Mutating a minibinder against a ubiquitin-like domain

The target is a ubiquitin-like domain-containing protein from Hypocreales.

Target sequence: MADVDDAHISVRFKHGIHTIYLFVDALAPFSNVTAELIELLTERYPRGLTTSIAPPKTTVISSDSQLAFGALNAPNDPSAGWKKLKVGNGESTPTKLGLKNNSLIAFTVVDDEDDEPEFEVEWPKEDEELYEQ

Starting minibinder: PTEIEIQIEEIIEELSYLIYVKGFSVLRLFLILQENIKNFSIKERKMALRKFQEMVDEYRASR

Backbone model:
């Protein structure tokens, strides 16, 4: 089968001032997505992500970091906040979690998967156009 | 460089023009990129998104 298939989707991952773009298999376990994201973050952002400019805050991601993910409570309305995605032990797929092509997903580092994450996203004006599915 | 790598570089240069000169949003560039690479292999599409990420980071650092 050719590498190009309909099961892959692009996802926009948000943390602080950053948007990270991944092309992921929507039918594979979400743990694959997490691994791919961590690999990119450790390679591209070895000094960490800028979580906030004022006050300055940096979040360092390492190969053993645990991540939590969130989706907007209301599509196209960031002011309504984020709801934690129930990724479980990574067995759920992006499709089962409701992700679609161009989905907007917040992420952050947590000490424990069961912790209640606080998603910190700052919206640069040049990428404020929200995508309607 | 391969034919596909050259095509990706040309696409990224066009997107760079659109954001620096025409003031397109990053989201709009992302959608344009996806249309331009929709027939690429999975590996090639991942490569394109990686280079897109680099261009966006450079743009933001220059502001």
């Amino acid at each position: 089968m050719a590498d190009v298939d309909d099961a892959h989707i692009s996802v926009r991952f948000k943390h602080g001032i950053h948007t990270i773009y991944l092309f992921v298999d929507a039918l594979a376990p979400f743990s694959n997505v997490t691994a791919e994201l961590i690999e990119l973050l450790t390679e591209r952002y070895p000094r960490g992500l800028t979580t906030s400019i004022a006050p300055p805050k940096t979040t360092v991601i390492s190969s053993d970091s645990q991540l939590a993910f969130g989706a907007l409570n209301a599509p196209n309305d960031p002011s309504a906040g984020w709801k934690k995605l129930k990724v479980g032990n990574g067995e759920s797929t992006p499709t089962k979690l409701g992700l679609k092509n161009n989905s907007l997903i917040a992420f952050t580092v947590v000490d424990d998967e069961d912790d209640e994450p606080e998603f910190e996203v700052e919206w640069p004006k040049e990428d404020e156009e929200l995508y309607e599915q | 460089p391969t034919e596909i790598e050259i095509q990706i570089e040309e696409i990224i240069e066009e997107l760079s023009y659109l954001i620096y000169v025409k003031g397109f949003s990053v989201l709009r560039l992302f959608l344009i990129l996806q249309e331009n690479i929709k027939n690429f292999s999975i590996k090639e599409r991942k490569m394109a998104l990686r280079k897109f990420q680099e261009m966006v980071d450079e743009y933001r650092a220059s502001r």

Every structure and outcome here comes from computer prediction, and none from a laboratory measurement.

Problem: Each step mutates the parent, meaning the best design so far. What does R63H do at the binder's C-terminus?

Solution: Predicted binding is about the same. Neither arginine nor histidine holds a steady contact with the target here. Elsewhere, binder S25 loses touch with target E129 and binder R60 loses its salt bridge to target D127, at no apparent cost. The parent stays.

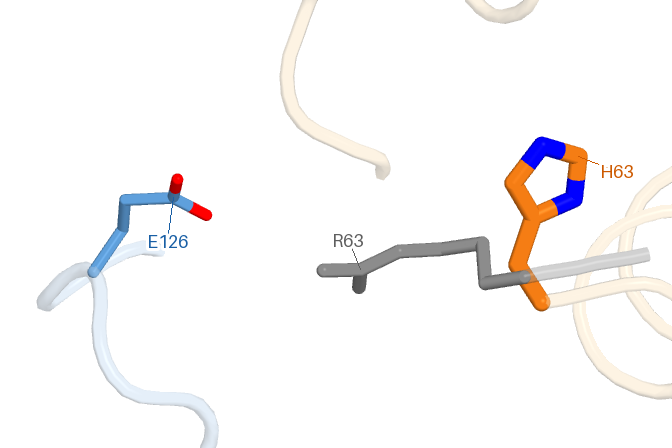
R63H near target E126, with the old side chain in gray, the new one in orange and target residues in blue. Dashes in these pictures mark polar contacts in a single prediction; the text counts only contacts that most of the models share.

Problem: What follows from V26I, at the start of the binder's second helix?

Solution: The modelled interaction gets stronger. Valine rests against target D127, while the longer isoleucine lies against E126. Binder R60 gains a hydrogen bond to the backbone of target I17, and binder S25 loses its contacts with target E129. A small shift in seating may be responsible. V26I is carried forward.

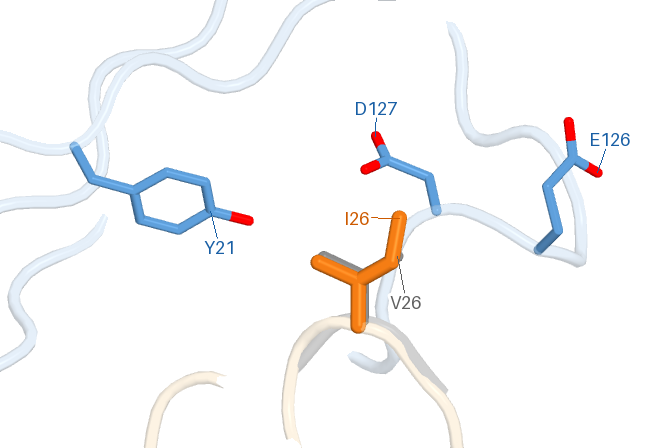
V26I with target Y21, E126 and D127.

Problem: How does the design respond to F30R, in the second helix?

Solution: Predicted binding is far weaker, and the binder can no longer be placed reliably. The phenylalanine covers target S10, R12, Y21 and N102. Arginine would replace that nonpolar cover with a positive charge beside target R12, a likely mismatch. F30 stays.

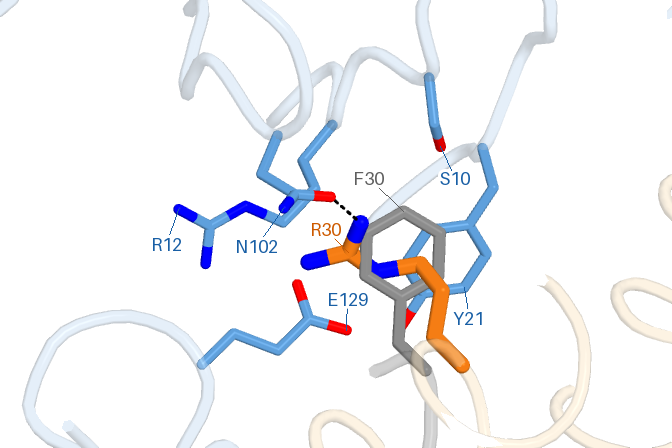
F30R with target S10, R12, Y21, N102 and E129.

Problem: What is the effect of E54F, in the binder's third helix?

Solution: The modelled interaction gets weaker. Glutamate forms a salt bridge with R44 on a target helix. Phenylalanine still leans against that arginine, but ring contact seems a poor substitute for an opposite charge. The mutation is dropped.

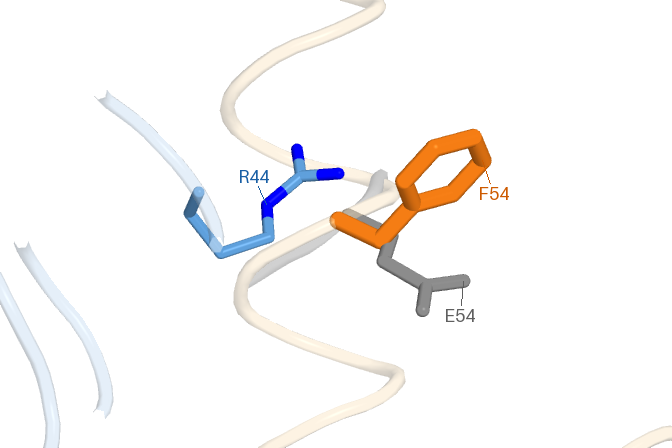
E54F with target R44.

Problem: One turn earlier in that helix, how does R50Y fare?

Solution: Predicted binding weakens. The arginine pairs with target E43, whereas the neutral tyrosine lies against target R44. Binder Q53 gains contact with target Y21 and binder R63 forms a salt bridge with target E126, but these apparently do not make up for the lost charge pair. The parent keeps R50.

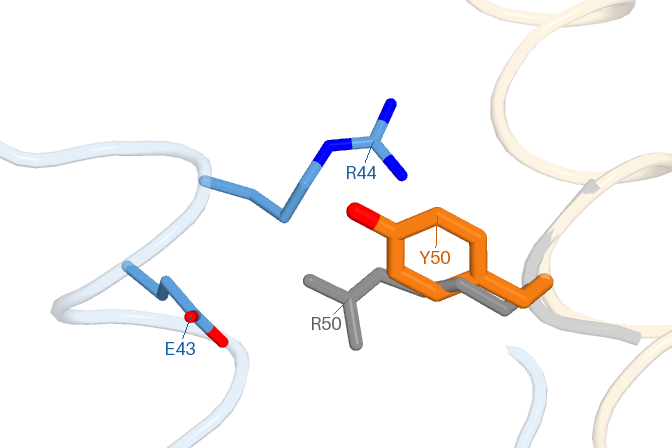
R50Y with target E43 and R44.

Problem: What happens with S25H, in the loop before the binder's second helix?

Solution: The modelled interaction is essentially unchanged. Serine only grazes target D127, and histidine settles against E126. Extra contact with this acidic target loop appears to be worth little from this position, and the mutation is not kept.

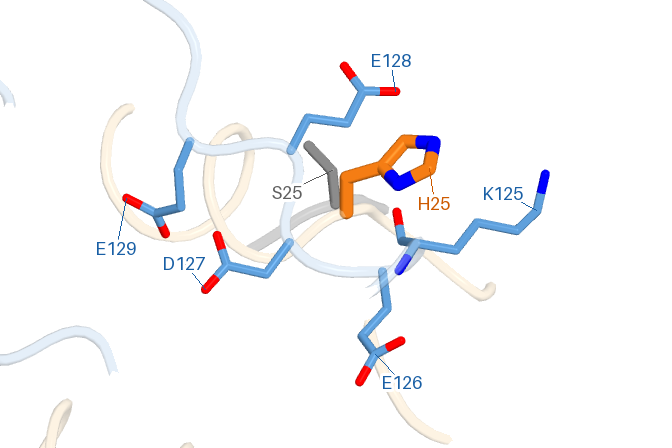
S25H with target residues K125 through E129.

Problem: What does L31Q do in the second helix?

Solution: Predicted binding holds about level. Leucine just brushes target N102, and glutamine finds no lasting partner. The leucine probably contributes little, and the new amide adds nothing visible. The parent is unchanged.

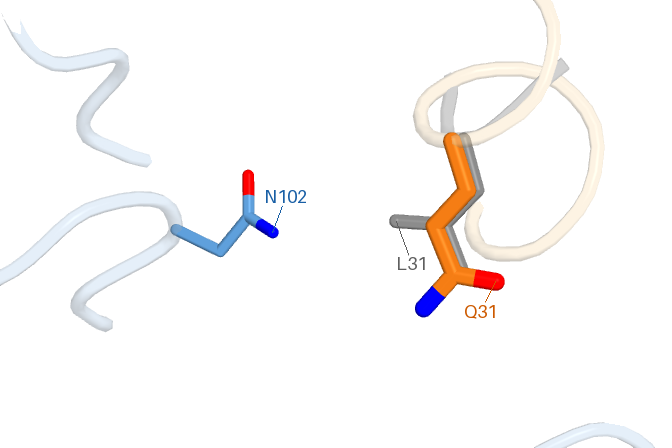
L31Q with target N102.

Problem: How does F52A, in the third helix, affect the design?

Solution: The modelled interaction gets much weaker, with no dependable bound arrangement. The phenylalanine sits against Y21 on a target strand. Alanine's methyl group cannot fill the same space, so the loss probably reflects missing nonpolar contact, and perhaps poorer support for the binder's own fold. F52 is retained.

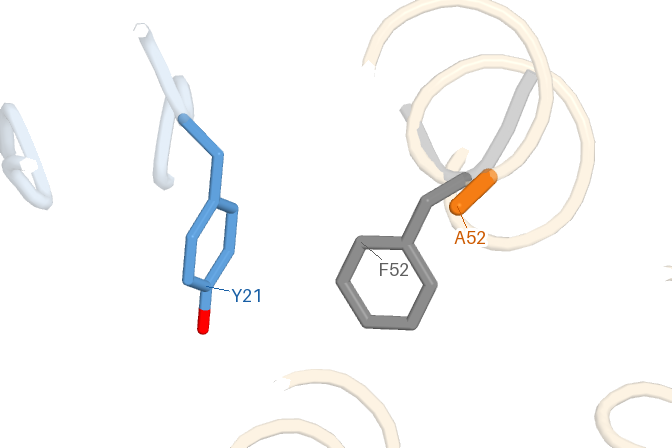
F52A with target Y21.

Problem: Farther along the third helix, what comes of D57S?

Solution: Predicted binding falls sharply, and the binder's position becomes uncertain. Aspartate makes a salt bridge with target R44 and both touches and hydrogen-bonds to target Y45. Serine is shorter and uncharged, so it is unlikely to serve both partners. D57 stays.

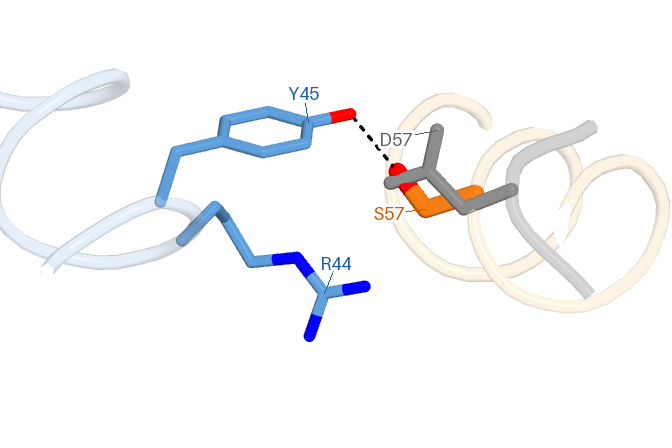
D57S with target R44 and Y45.

Problem: What does R50N, a small polar replacement in the third helix, do?

Solution: The modelled interaction is weaker. The salt bridge to target E43 disappears, and asparagine makes only glancing contact with target R44. A large neutral residue and a small one both fall short of arginine, which suggests that its charge matters. The mutation is discarded.

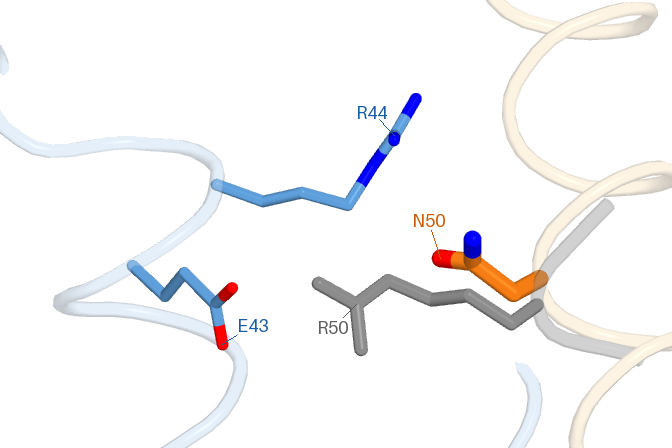
R50N with target E43 and R44.

Problem: What is the result of Q53E, in the middle of the third helix?

Solution: Predicted binding is much weaker, and no convincing complex emerges. Glutamine hydrogen-bonds to the backbone of target T19 and Y21, rests on I20 and also hydrogen-bonds to Y45. Its amide can both donate and accept hydrogen bonds, which suits the edge of a strand. Glutamate has nearly the same shape but cannot donate, and it would probably bury a charge. Q53 remains.

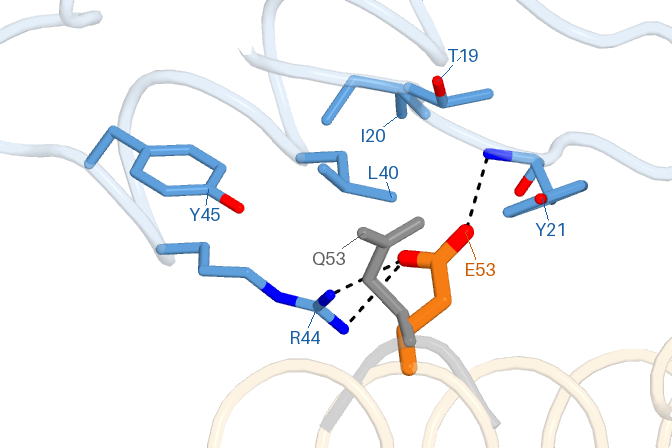
Q53E with target T19, I20, Y21, L40, R44 and Y45.

Problem: How does K46N, earlier in the third helix, turn out?

Solution: The modelled interaction weakens greatly. Lysine lays its hydrocarbon stem against target F23 and pairs its charged tip with target E36. Asparagine keeps neither contact, presumably because it is short and neutral. Binder F30 also loses touch with target N102. The parent keeps its lysine.

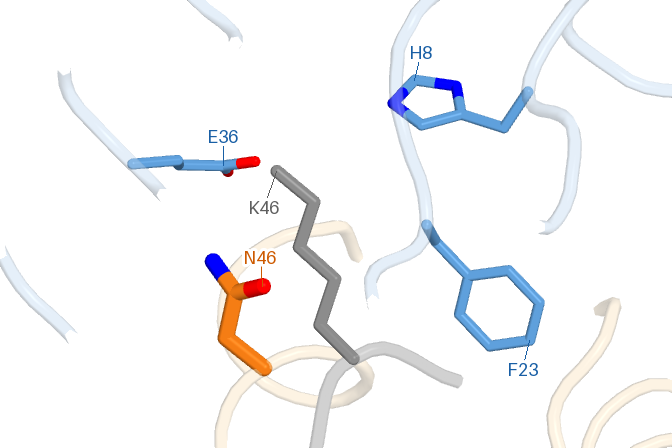
K46N with target H8, F23 and E36.

Problem: What does I26P do at the start of the second helix?

Solution: Predicted binding is stronger. Contact moves from target E126 back to D127. Binder Q34 trades a hydrogen bond to target S10 for one to N101, and binder Q53 gains contact with target Y21. Meanwhile binder F30 leaves target N102, and binder R60 loses its bond to the target I17 backbone.

These mixed changes do not clearly explain the gain, especially as valine also touches D127. Proline often suits the first turn of a helix and may steady this one. The P26 design becomes the parent.

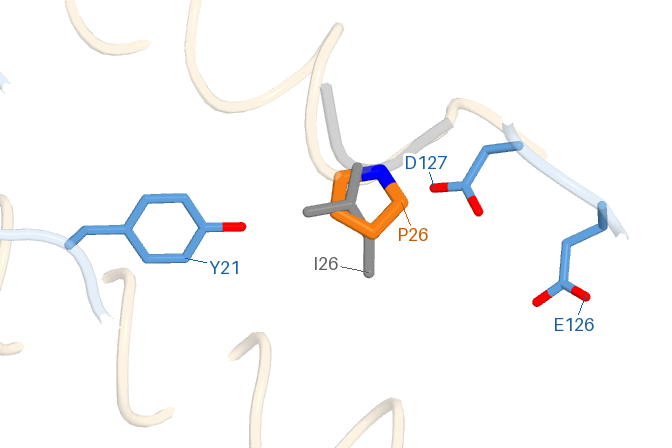
I26P with target Y21, E126 and D127.

Problem: What about N39A, in the loop between the binder's second and third helices?

Solution: There is no appreciable change in predicted binding. Neither side chain keeps contact with the target, so removing the amide costs the interface nothing obvious. Binder S25 picks up a contact with target E128, without evident benefit. The parent stands.

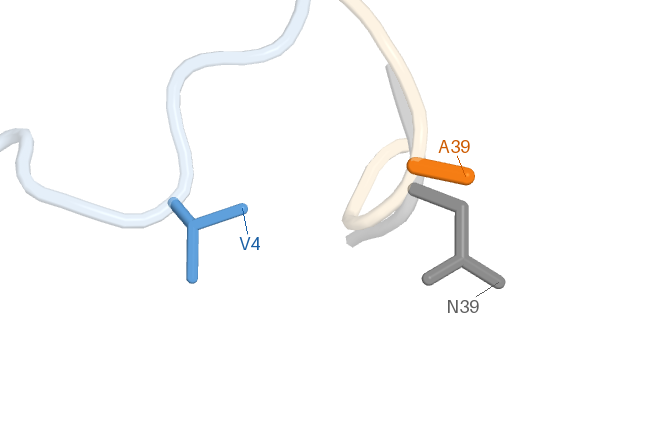
N39A with target V4.

Problem: What happens when Q53N shortens a third-helix side chain by one carbon?

Solution: The modelled interaction gets far weaker. Asparagine still touches target Y21 and bonds to its backbone, but it loses glutamine's bond to the target T19 backbone and its contact with I20. New links from binder Q34 to target S10 and from binder R50 to target E39 do not compensate. Together with Q53E, this suggests that the site needs both the amide and glutamine's reach. Q53 stays.

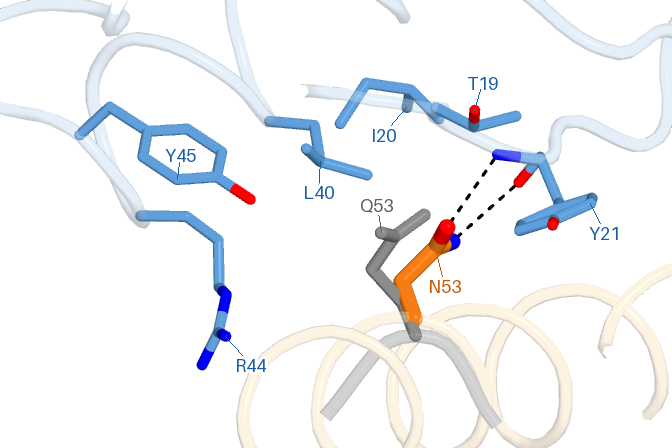
Q53N with target T19, I20, Y21, L40, R44 and Y45.

Problem: How does the charge reversal K46E, in the third helix, play out?

Solution: Predicted binding drops steeply, leaving the binder without a trustworthy placement. Lysine contacts target F23 and forms a salt bridge with E36, which glutamate would be expected to repel. Since neutral asparagine also does badly, the position seems to need a long, positive side chain. K46 is kept.

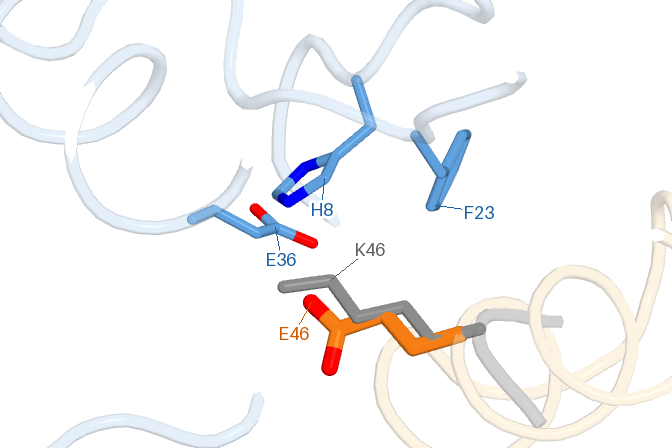
K46E with target H8, F23 and E36.

Problem: What is the effect of F30L, in the second helix?

Solution: The modelled interaction strengthens. Leucine keeps the contacts with target R12 and Y21, gives up S10 and reaches N102. Binder Q34 regains its hydrogen bond to target S10, while binder Q53 no longer rests on target I20, nor binder D57 on target Y45. Taken with F30R, this suggests that the site prefers a nonpolar residue and that leucine fits better than a ring. F30L is carried forward.

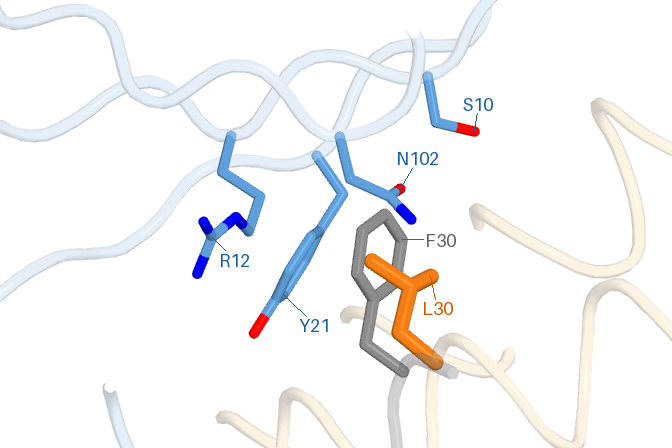
F30L with target S10, R12, Y21 and N102.

Problem: At the neighboring position in the second helix, what does L31N do?

Solution: Predicted binding gets stronger. Where leucine only skims target N102, asparagine hydrogen-bonds to both N102 and E132. Binder L27 now meets target N102, and binder Q34 and I37 meet target F23. Binder Q34 loses its bond to target S10, and binder R60 moves away from the like charge of target K14.

Glutamine brings no gain at this position, so the shorter amide may be better placed to bond, although glutamine was tried on an earlier parent. L31N joins the parent.

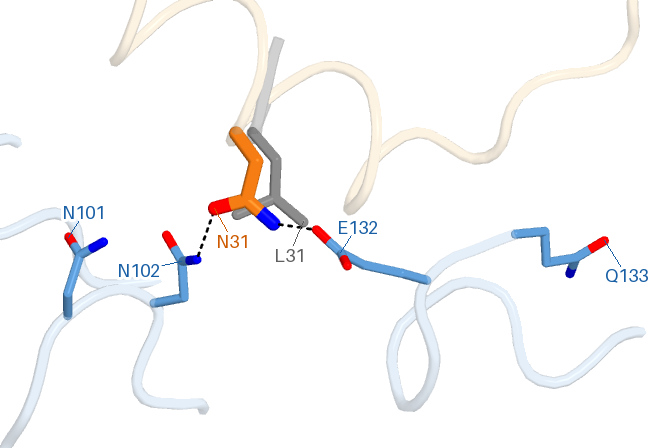
L31N with target N101, N102, E132 and Q133.

Problem: How does L27Q, near the start of the second helix, fare?

Solution: The modelled interaction becomes much weaker. Leucine nestles among target R12, N102, E129 and E132. Glutamine keeps three of these neighbors and adds a hydrogen bond to R12, but loses N102. Binder Q34 and I37 also leave target F23, though Q34 bonds to target S10 again. Despite its charged surroundings, this spot seems to favor a nonpolar side chain lying against the carbon stems of the target's residues. L27 stays.

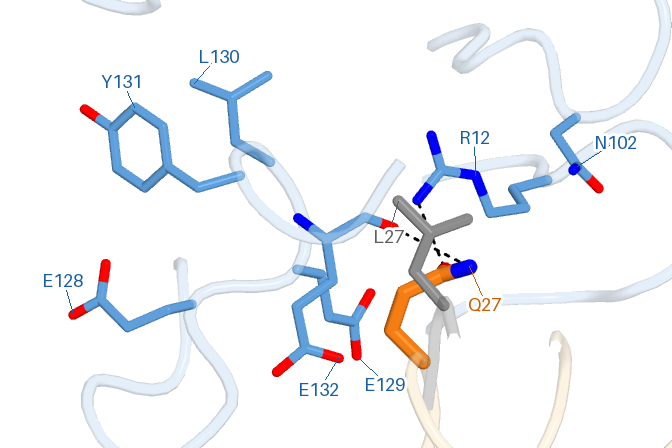
L27Q with target R12, N102 and residues E128 through E132.

The best design overall carries V26P (by way of isoleucine), F30L and L31N. Its predicted binding is far stronger than that of the starting design, and its interface is modelled with confidence.

Final minibinder: PTEIEIQIEEIIEELSYLIYVKGFSPLRLLNILQENIKNFSIKERKMALRKFQEMVDEYRASR

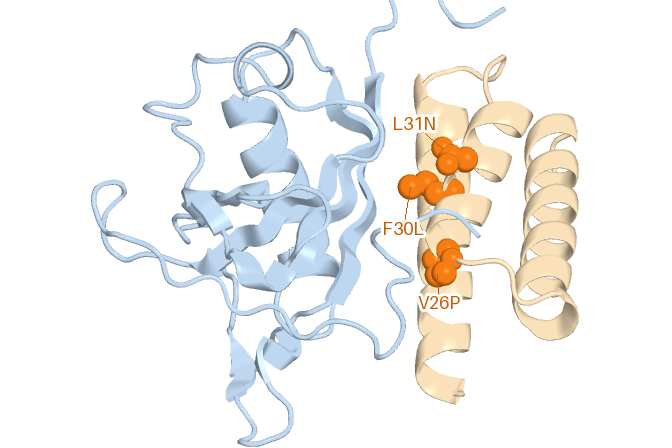
The final complex, with the target in pale blue, the binder in pale orange and side chains that differ from the start as orange spheres.

On the binder's second helix, the predictions favor proline at 26, leucines at 27 and 30 against target R12, and asparagine at 31 to bond with target N102 and E132. On the third helix, they favor a large nonpolar residue at 52 against target Y21, glutamine at 53 for the backbone of target T19 and Y21, and lysine at 46 to span target F23 and E36. Binder Q34, I37, R45 and L49 also contact target F23, though none is tested by mutation.

Along the target's helix, the predictions favor complementary charges: arginine at binder position 50 and acids at 54 and 57. Of these, only E54 keeps a steady contact in the final model, with target R44, so the case for the other two rests on earlier parents.

The changes to avoid, by these predictions, are glutamine at binder position 27, arginine at 30, a tiny side chain at 52, shortening or charging Q53, and removing the charges at 46, 50, 54 or 57. The mutations tried at 25, 39 and 63 make little difference.